Swapping side chains on a nanobody against a Cytophagales nuclear pore complex subunit

The target, a nuclear pore complex subunit from Cytophagales, or possibly one domain of it: MYTAKGTESSPEIHLDFQKGLFRISGKSIPENPWEVYQPILDHLAEYQKAPISDTILEIELEFFNTSSSKMLLDIINELEKIHAANKSNVLIKWMYNDEDMMEVGEDFKYLLSVPFELINVS

The starting nanobody, numbered sequentially along its chain: QVQLQESGGGLVMTGGSLRLSCAVSGRTDEVFKVAWFRQAPGKEREFVSGMLWFGTNSYSADSVKDRFTISRDKTKNTVYLQMNSLKPEDTAVYYCAAKVLFGRSGSSGRYSFDYWGQGTQVTVSS

Computed backbone of the complex, before any changes:
């Protein structure tokens, strides 16, 4: 299991490899997005070698910047590869509580090929 | 602030190909998605093709999805529209547009974009 505590500028992160449940939540406006997100990519590089049958990534961000969106896309693309290789049933859950975050989720859903659900949590 | 400059338009024969370019400059670190639009004389501006700035997949209007491909060169911050099998009905001014994350523009449709280029003319002759 990998965890990172959230701050005013970086998200809370939980990666439960035994359950295949990954969660990124809070705010993401870090000065160095690599320090926040690269550990996730590193763990996914190991996870993809022997993933469990079902993998869920939950994203519940109140706010994030463009550099974070690039890192989020890299993470989602790695999960899409696992899905396309039939190594795991992957689902991305985009949890939103306002219209701006809903629109971003719609853009991701339309422009990605991994299974992707938009979930209103207001 | 983001600036967009289109180029590569011109006259082409029916069935021909053309590649449009859009140079994106300024606060490119804030760009979330980009798209091409077009406007024929006497018609409303319409969506052609779009992509996430850092993505590789695209979304295109049904009328062009088998013929036009949007792409991006990350090293130059340049967006392309490769247009193949051109038809006279593709004649229009083509515009490049960019949206920043959480930017707001006047609400009037599904595809709201914050910054627009000046356009480049494409003319497809018989």
């Amino acid at each position: 299991m990998y965890t990172a505590k959230g701050t005013e500028s970086s998200p809370e992160i939980h990666l439960d490899f035994q359950k295949g449940l990954f969660r990124i939540s809070g705010k993401s406006i870090p000065e160095n997005p690599w320090e926040v997100y690269q550990p996730i990519l590193d763990h996914l590089a190991e996870y993809q070698k022997a993933p469990i049958s079902d993998t869920i990534l939950e994203i519940e961000l109140e706010f994030f910047n463009t550099s974070s969106s690039k890192m989020l896309l890299d993470i989602i693309n790695e999960l899409e590869k696992i899905h396309a290789a039939n190594k795991s049933n992957v689902l991305i859950k985009w949890m939103y509580n306002d219209e701006d975050m809903m629109e971003v989720g719609e853009d991701f859903k339309y422009l990605l090929s991994v299974p992707f659900e938009l979930i209103n949590v207001s | 602030q983001v600036q967009l400059q289109e180029s590569g338009g011109g006259l082409v024969m029916t069935g021909g190909s053309l590649r449009l370019s859009c140079a994106v400059s300024g606060r490119t670190d804030e760009v979330f998605k980009v798209a091409w639009f077009r406007q024929a004389p006497g018609k409303e501006r319409e969506f052609v093709s779009g992509m996430l700035w850092f993505g590789t997949n695209s979304y295109s209007a049904d009328s062009v999805k088998d013929r036009f491909t949007i792409s991006r060169d990350k090293t130059k911050n340049t967006v392309y529209l490769q247009m193949n099998s051109l038809k006279p009905e593709d004649t229009a001014v083509y515009y490049c547009a960019a949206k920043v994350l959480f930017g707001r523009s006047g609400s009037s449709g599904r595809y709201s974009f914050d910054y627009w280029g000046q356009g480049t003319q494409v003319t497809v002759s018989s």

All structures and effects on binding described here were predicted by computation, and none was measured.

The first design combined K33H in CDR1 with L101F in CDR3, and predicted affinity fell sharply. In the starting binder, Lys33 formed a salt bridge with the target's Asp107, while Leu101 rested against its Phe64, Asn65 and Val104. The variant could not be placed reliably. A mostly uncharged histidine or a crowded ring could have been responsible, and the starting design remained the current lead.

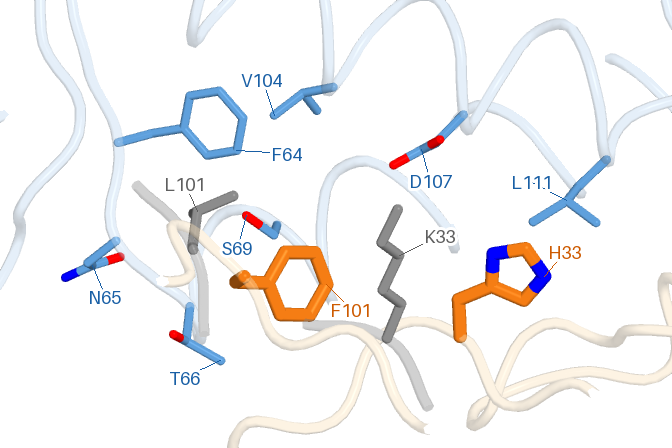
L101F and K33H near target Phe64, Val104 and Asp107, with old side chains gray, new ones orange and target residues blue. These views use one predicted model apiece and draw its polar contacts as dashes; the discussion ignores those that don't recur across predictions.

Pairing Y59F in CDR2 with F102A in CDR3 was predicted to diminish binding. The binder's Phe59 lay more fully against target Tyr110 and Leu111 than the tyrosine had. However, Ala102 kept none of the old ring's contacts with target Phe63, Phe64, Asp100, Met101 and Val104, and neighboring Leu101 lost target Val104. Uncovering this largely hydrophobic patch probably outweighed the gain.

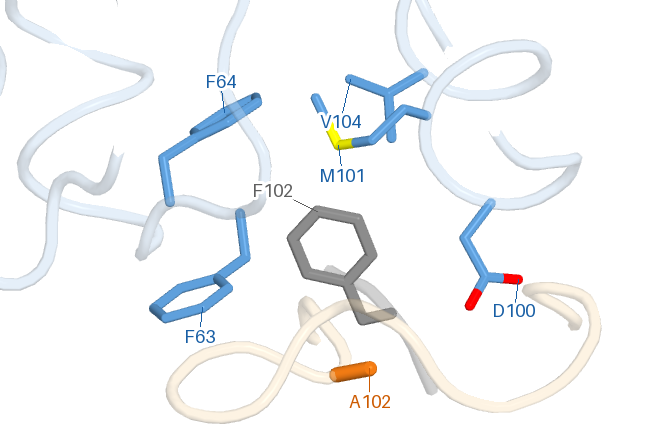
F102A beside target Phe63, Phe64, Asp100, Met101 and Val104.

L101F returned with S58R in CDR2, and the design ranked far lower. The binder's Ser58 had only grazed target Leu111, and no dependable complex emerged to show where the arginine went. Two poor results now shared Phe101, hinting that the space beside target Phe64 and Val104 suited leucine better, although neither isolated that swap.

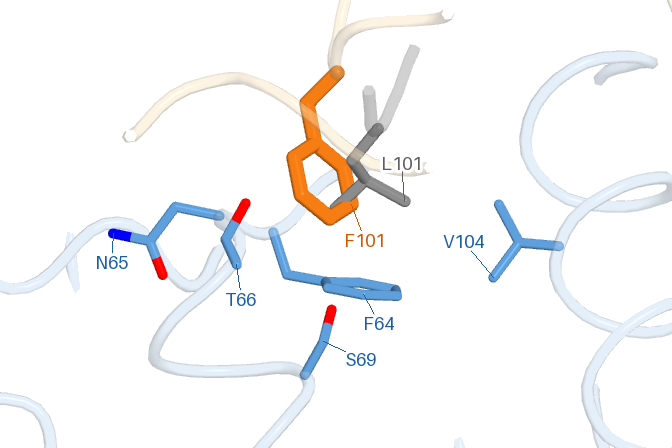
L101F beside target Phe64, Asn65 and Val104.

L52G in CDR2 together with F102S left predicted affinity about unchanged. The binder's Leu52 had covered target Leu73, Phe108 and Leu111, whereas Gly52 merely brushed target Asp107, and Ser102 scarcely reached target Phe63. The nanobody adopted a different pose, so the tie did not show that these hydrophobic side chains were dispensable in the original one. The current lead was kept.

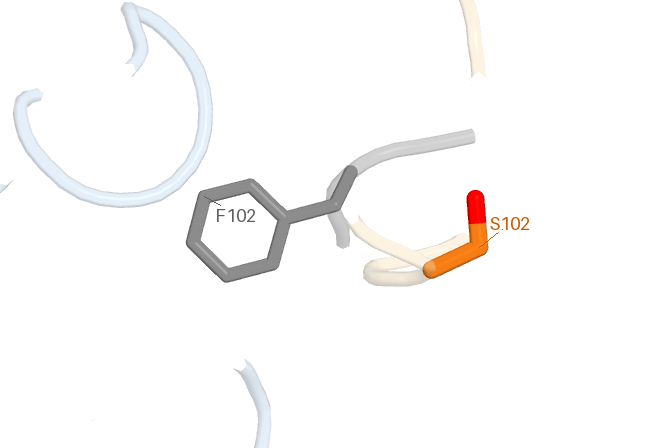
F102S, with the old binder laid onto the new pose and no target residue close enough to draw.

A design carrying L52F and F102G came out behind in the prediction. It gave no trustworthy pose in which to inspect the new ring at binder position 52. Glycine removed the side chain that had covered target Met101 and Val104 and may also have loosened CDR3, so the result could not be pinned on Phe52.

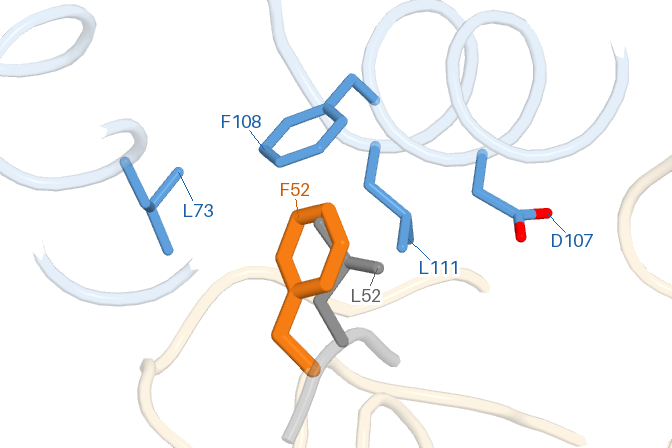
L52F near target Leu73, Asp107, Phe108 and Leu111.

With F54E in CDR2 and L101S, predicted affinity dropped steeply. The binder's Phe54 had leaned on target Lys70, but the variant's position on the target was uncertain. Serine is too small and polar to replace leucine against target Phe64 and Val104, which was a plausible cause, though the glutamate's part remained unknown.

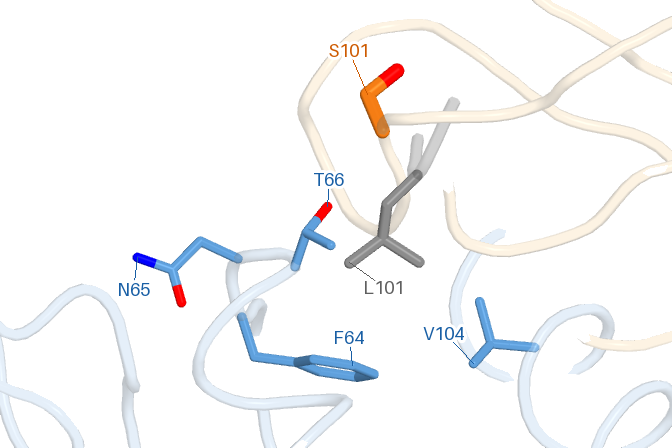
L101S beside target Phe64, Asn65 and Val104.

The swaps K33Y and L52R were predicted to diminish binding greatly. No convincing pose was found. Tyrosine could not reproduce the salt bridge to target Asp107, and arginine brought a charge to the position facing target Leu73, Phe108 and Leu111. Burying a charge among such nonpolar groups is usually costly, but either swap might have contributed.

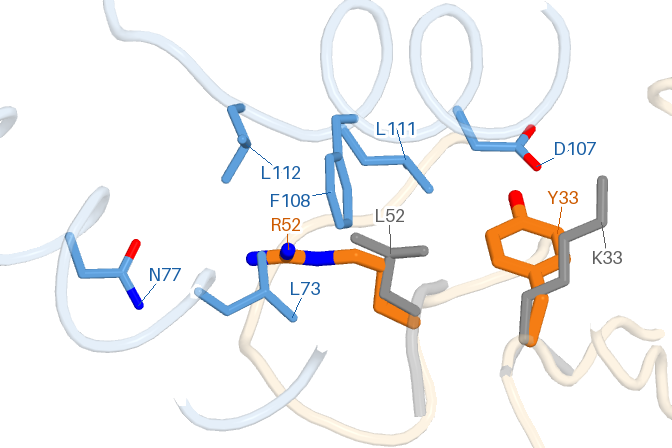
L52R and K33Y laid onto the earlier design's pose, near target Leu73, Asp107, Phe108 and Leu111.

Next came F102L and R104I, both in CDR3, and the design ranked lower. Its placement was again unreliable. The binder's Arg104 had made no lasting contact with the target, so suspicion fell on replacing the broad ring of Phe102 with leucine, although isoleucine could also have altered the loop's shape.

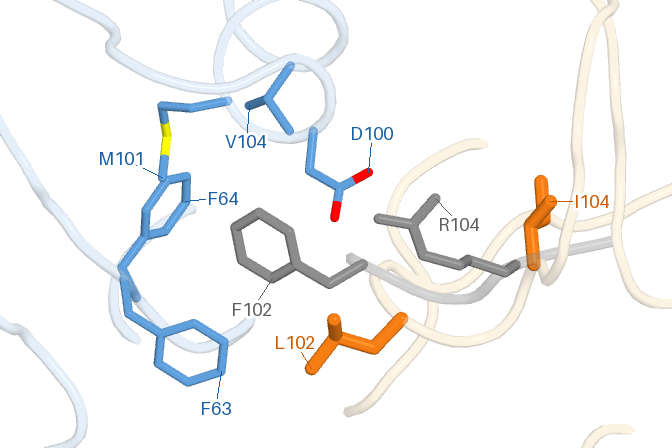
F102L and R104I laid onto the earlier design's pose, near target Phe63, Phe64, Asp100, Met101 and Val104.

Combining L52F with F54E was predicted to boost binding. The binder's Phe52 kept the leucine's contacts with target Leu73, Phe108 and Leu111 and extended to Asp107 and Leu112. Glu54 still lay along target Lys70 and added a salt bridge to it. Elsewhere, binder Asn57 gained a hydrogen bond to target Asn77, and binder Lys99 met target Asp107. Fuller hydrophobic coverage and a complementary charge both seemed helpful, though their shares could not be separated. Each swap had earlier appeared in a lower-ranking design, showing how a partner can obscure a swap's effect. This design became the current lead.

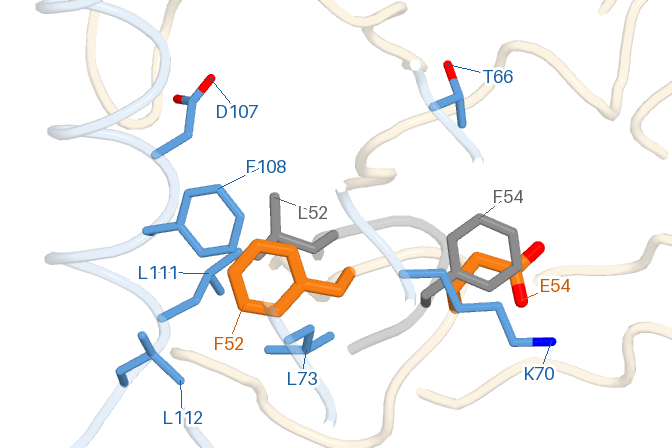
L52F and F54E near target Lys70, Leu73, Phe108, Leu111 and Leu112.

Adding N57F in CDR2 and S108H in CDR3 put the design far behind in the prediction. The binder's Phe57 touched target Leu73, Asn77 and Leu112 but gave up the hydrogen bond to Asn77. His108 stayed against target Glu103 while losing the serine's hydrogen bond to Glu106, and binder Tyr59 slipped off target Tyr110. The added nonpolar contact apparently did not repay these losses.

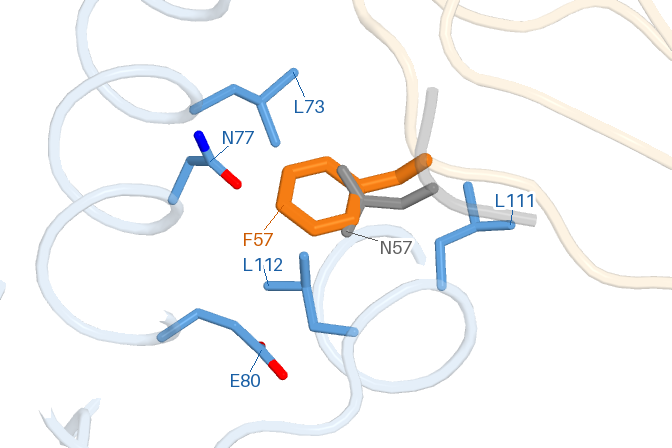
N57F near target Leu73, Asn77, Glu80 and Leu112.

Predicted affinity fell with S58D and G109W. The binder's Asp58, like the serine, only skimmed target Leu111. In CDR3, Gly109 had sat lightly against target Glu106, Asp107 and Tyr110, but tryptophan found no stable contact. Binder Phe52 lost target Leu112, Asn57 traded target Asn77 for the backbone of Leu111, and the backbone of binder Glu30 bonded to target Thr66. These scattered changes suggested that the binder had shifted, perhaps to accommodate the tryptophan.

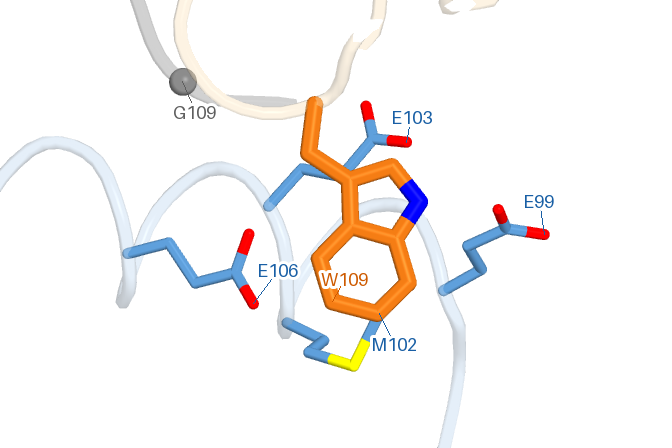
G109W near target Glu103 and Glu106, with the old binder laid onto the new pose.

The design with K33A and the CDR3 swap S107G came out far ahead in the prediction. The binder's Lys33 had contacted target Tyr110 and formed a salt bridge with Asp107, whereas alanine just grazed Leu111. Gly107, like the serine, hardly met target Glu103. Binder Phe52 also lost target Asp107, and Leu101 lost target Asn65, so these changes did not explain the gain.

In this design, however, target Asp107 had a salt bridge with binder Lys99 and a hydrogen bond with the backbone of Gly109. Lys33 may thus have been redundant, with alanine relieving crowding that histidine and tyrosine could not, or glycine may have let CDR3 settle better. Both swaps were carried forward in the current lead.

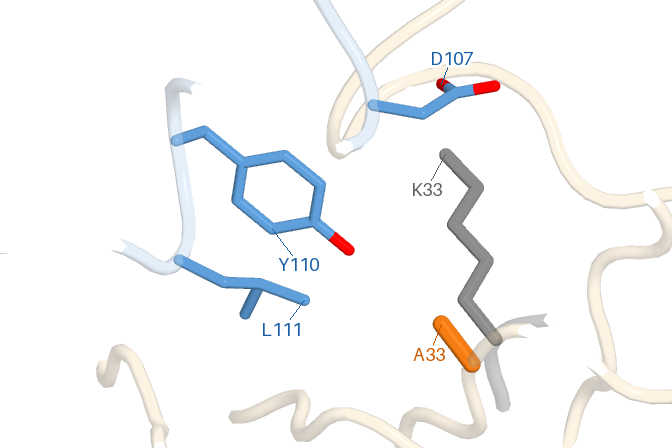
K33A beside target Asp107, Tyr110 and Leu111.

Y59M with G107R ranked much lower. The binder's Tyr59 had rested on target Tyr110, and flexible methionine made only glancing contact there and with Leu111. Arg107 formed no salt bridge with nearby target Glu103, and the backbone of binder Gly109 lost its hydrogen bond to target Asp107. Removing the ring or disturbing the loop could each have been costly.

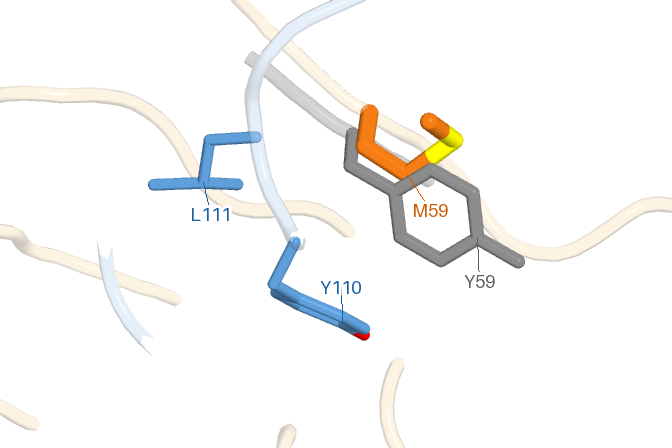
Y59M beside target Tyr110 and Leu111.

Introducing G50F in CDR2 and S108L caused a large fall in predicted affinity. No pose could be assigned with confidence. The binder's Gly50 had lain close to target Leu111, perhaps leaving no room for a ring. Leucine at binder position 108 could not supply the serine's hydrogen bond to target Glu106 and was a poor chemical match for that acidic surface.

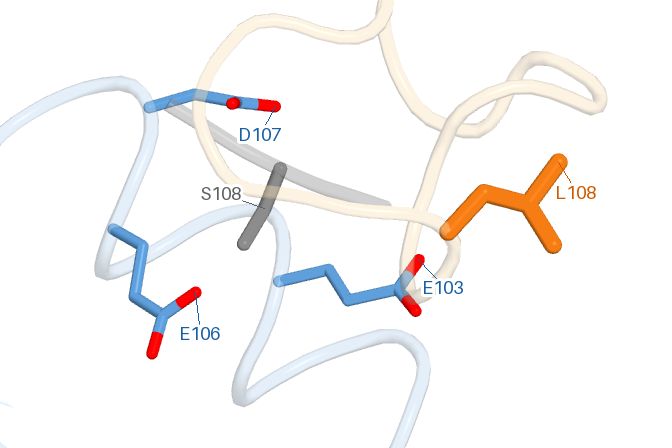
S108L laid onto the earlier design's pose, near target Glu103, Glu106 and Asp107.

F32Y in CDR1 and F113Y in CDR3 each added a hydroxyl group, and together they were predicted to diminish binding markedly. The binder's Phe32 had nestled against target Ser69, Asp107 and Phe108. Tyrosine hydrogen-bonded to Asp107 but left the other two, while Tyr113 lost a faint contact with target Tyr110. Binder Asn57 and Leu101 picked up target Leu112 and Asn65, respectively, but hydrogen bonds from binder Asn57 to target Glu80 and binder Ser108 to target Glu106 disappeared. The new hydrogen bond seemed to come at the expense of the wider fit.

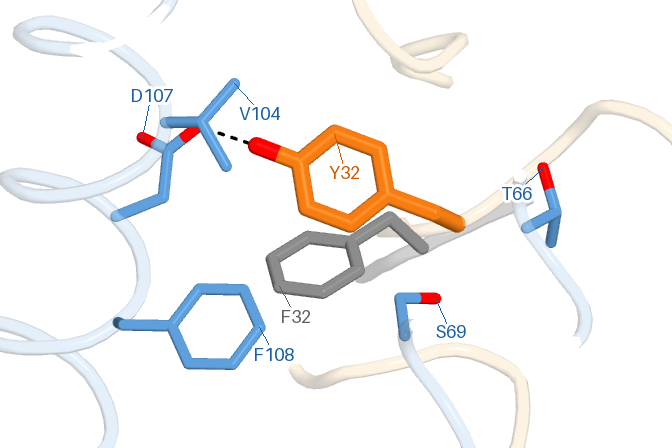
F32Y near target Ser69, Asp107 and Phe108.

The reversal F52L, accompanied by Y59E, finished far behind in the prediction. The binder's Leu52 retained target Leu73, Leu111 and Leu112 but no longer reached Phe108. Glu59 lay against target Tyr110 and Leu111, putting a charge on a largely nonpolar surface. Binder Asn57 and Ser108 also lost their hydrogen bonds to target Asn77 and Glu106. The result was consistent with a preference for rings at both swapped positions.

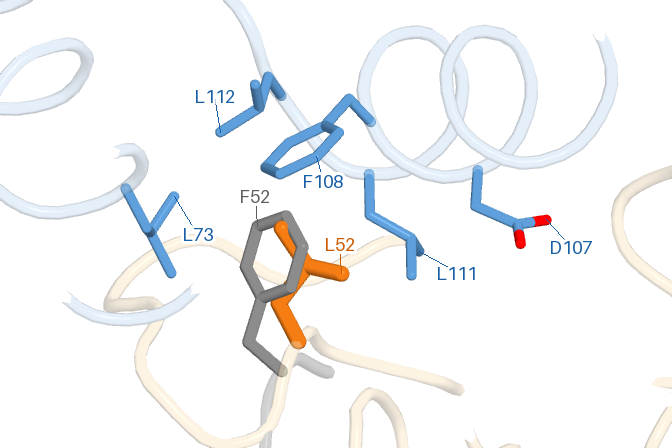
F52L near target Leu73, Phe108, Leu111 and Leu112.

Predicted affinity was far lower with F32N and S58G. The binder took a different pose, in which Asn32 hydrogen-bonded to target Ser69 and the backbone of Phe64, and through its own backbone to Thr66. Gly58 only brushed target Tyr110 and Leu111. The new polar contacts apparently could not replace the fit of binder Phe32 against target Asp107 and Phe108.

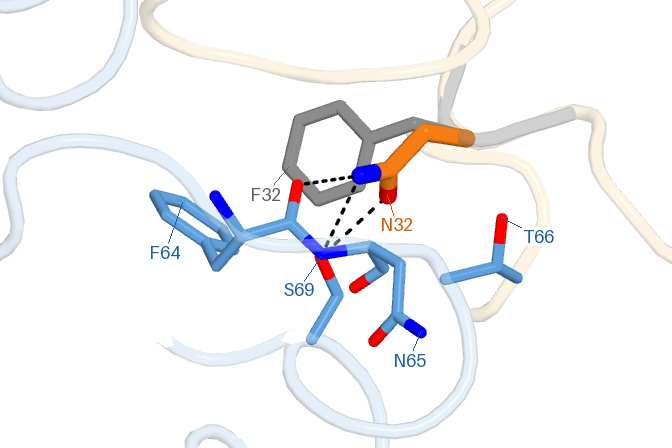
F32N near target Phe64, Thr66 and Ser69, with the old binder laid onto the new pose.

F32N paired with N57S also ranked far lower. This time no reliable pose emerged. The binder's Asn57 had hydrogen-bonded to target Asn77 and Glu80, a span that serine may have been too short to cover. Every design replacing binder Phe32 had fared poorly, suggesting that its nonpolar ring mattered, although it was never swapped alone.

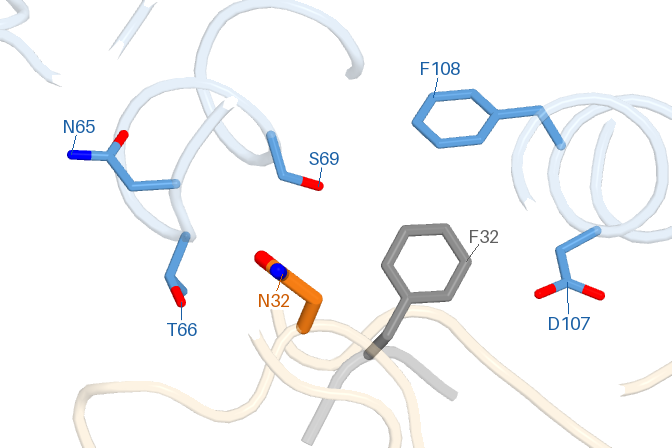
F32N near target Ser69, Asp107 and Phe108.

The best design overall therefore carried K33A, L52F, F54E and S107G. It ranked far above the start, with a confidently predicted interface.

Its sequence was: QVQLQESGGGLVMTGGSLRLSCAVSGRTDEVFAVAWFRQAPGKEREFVSGMFWEGTNSYSADSVKDRFTISRDKTKNTVYLQMNSLKPEDTAVYYCAAKVLFGRSGGSGRYSFDYWGQGTQVTVSS

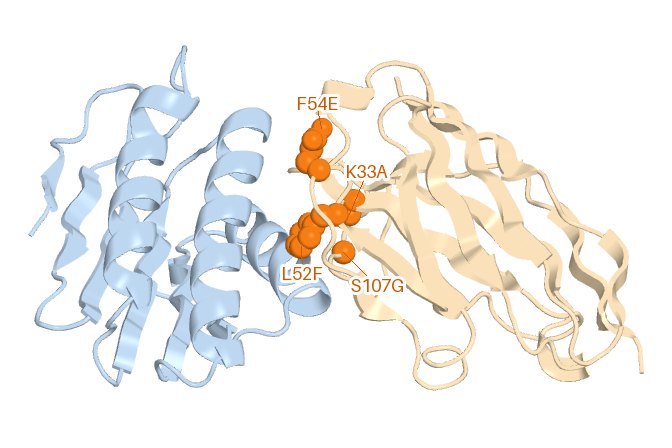
The whole final complex, with the target pale blue, the binder pale orange and side chains that differ from the start as orange spheres.

The predictions favored a binder that covered the nonpolar faces of the target's helices and the adjoining loop residues. Phenylalanine at binder position 52 suited target Leu73, Phe108, Leu111 and Leu112, and another at 32 reached target Phe108. Binder Leu101 fitted against target Phe64 and Val104, with Phe102 against Asp100, Met101 and Val104. An aromatic Tyr59 met target Tyr110, joined by the binder's framework Phe47 and CDR3 Arg110.

Around this core, the predictions favored well-matched polar groups: binder Asn57 for target Asn77 and Glu80, Ser108 for target Glu106, and Lys99 with the Gly109 backbone for target Asp107. Binder Glu54 lay against target Lys70, though its salt bridge was not evident in the final model. Small residues appeared to suit binder positions 33, 50, 107 and 109.

The predictions disfavored bulk at those small positions, charges facing the hydrophobic patches, larger replacements for binder Asn57 or Ser108, and, in the original pose, loss of Phe32, Leu101 or Phe102. Because the swaps always came in pairs, each of these preferences remained an inference.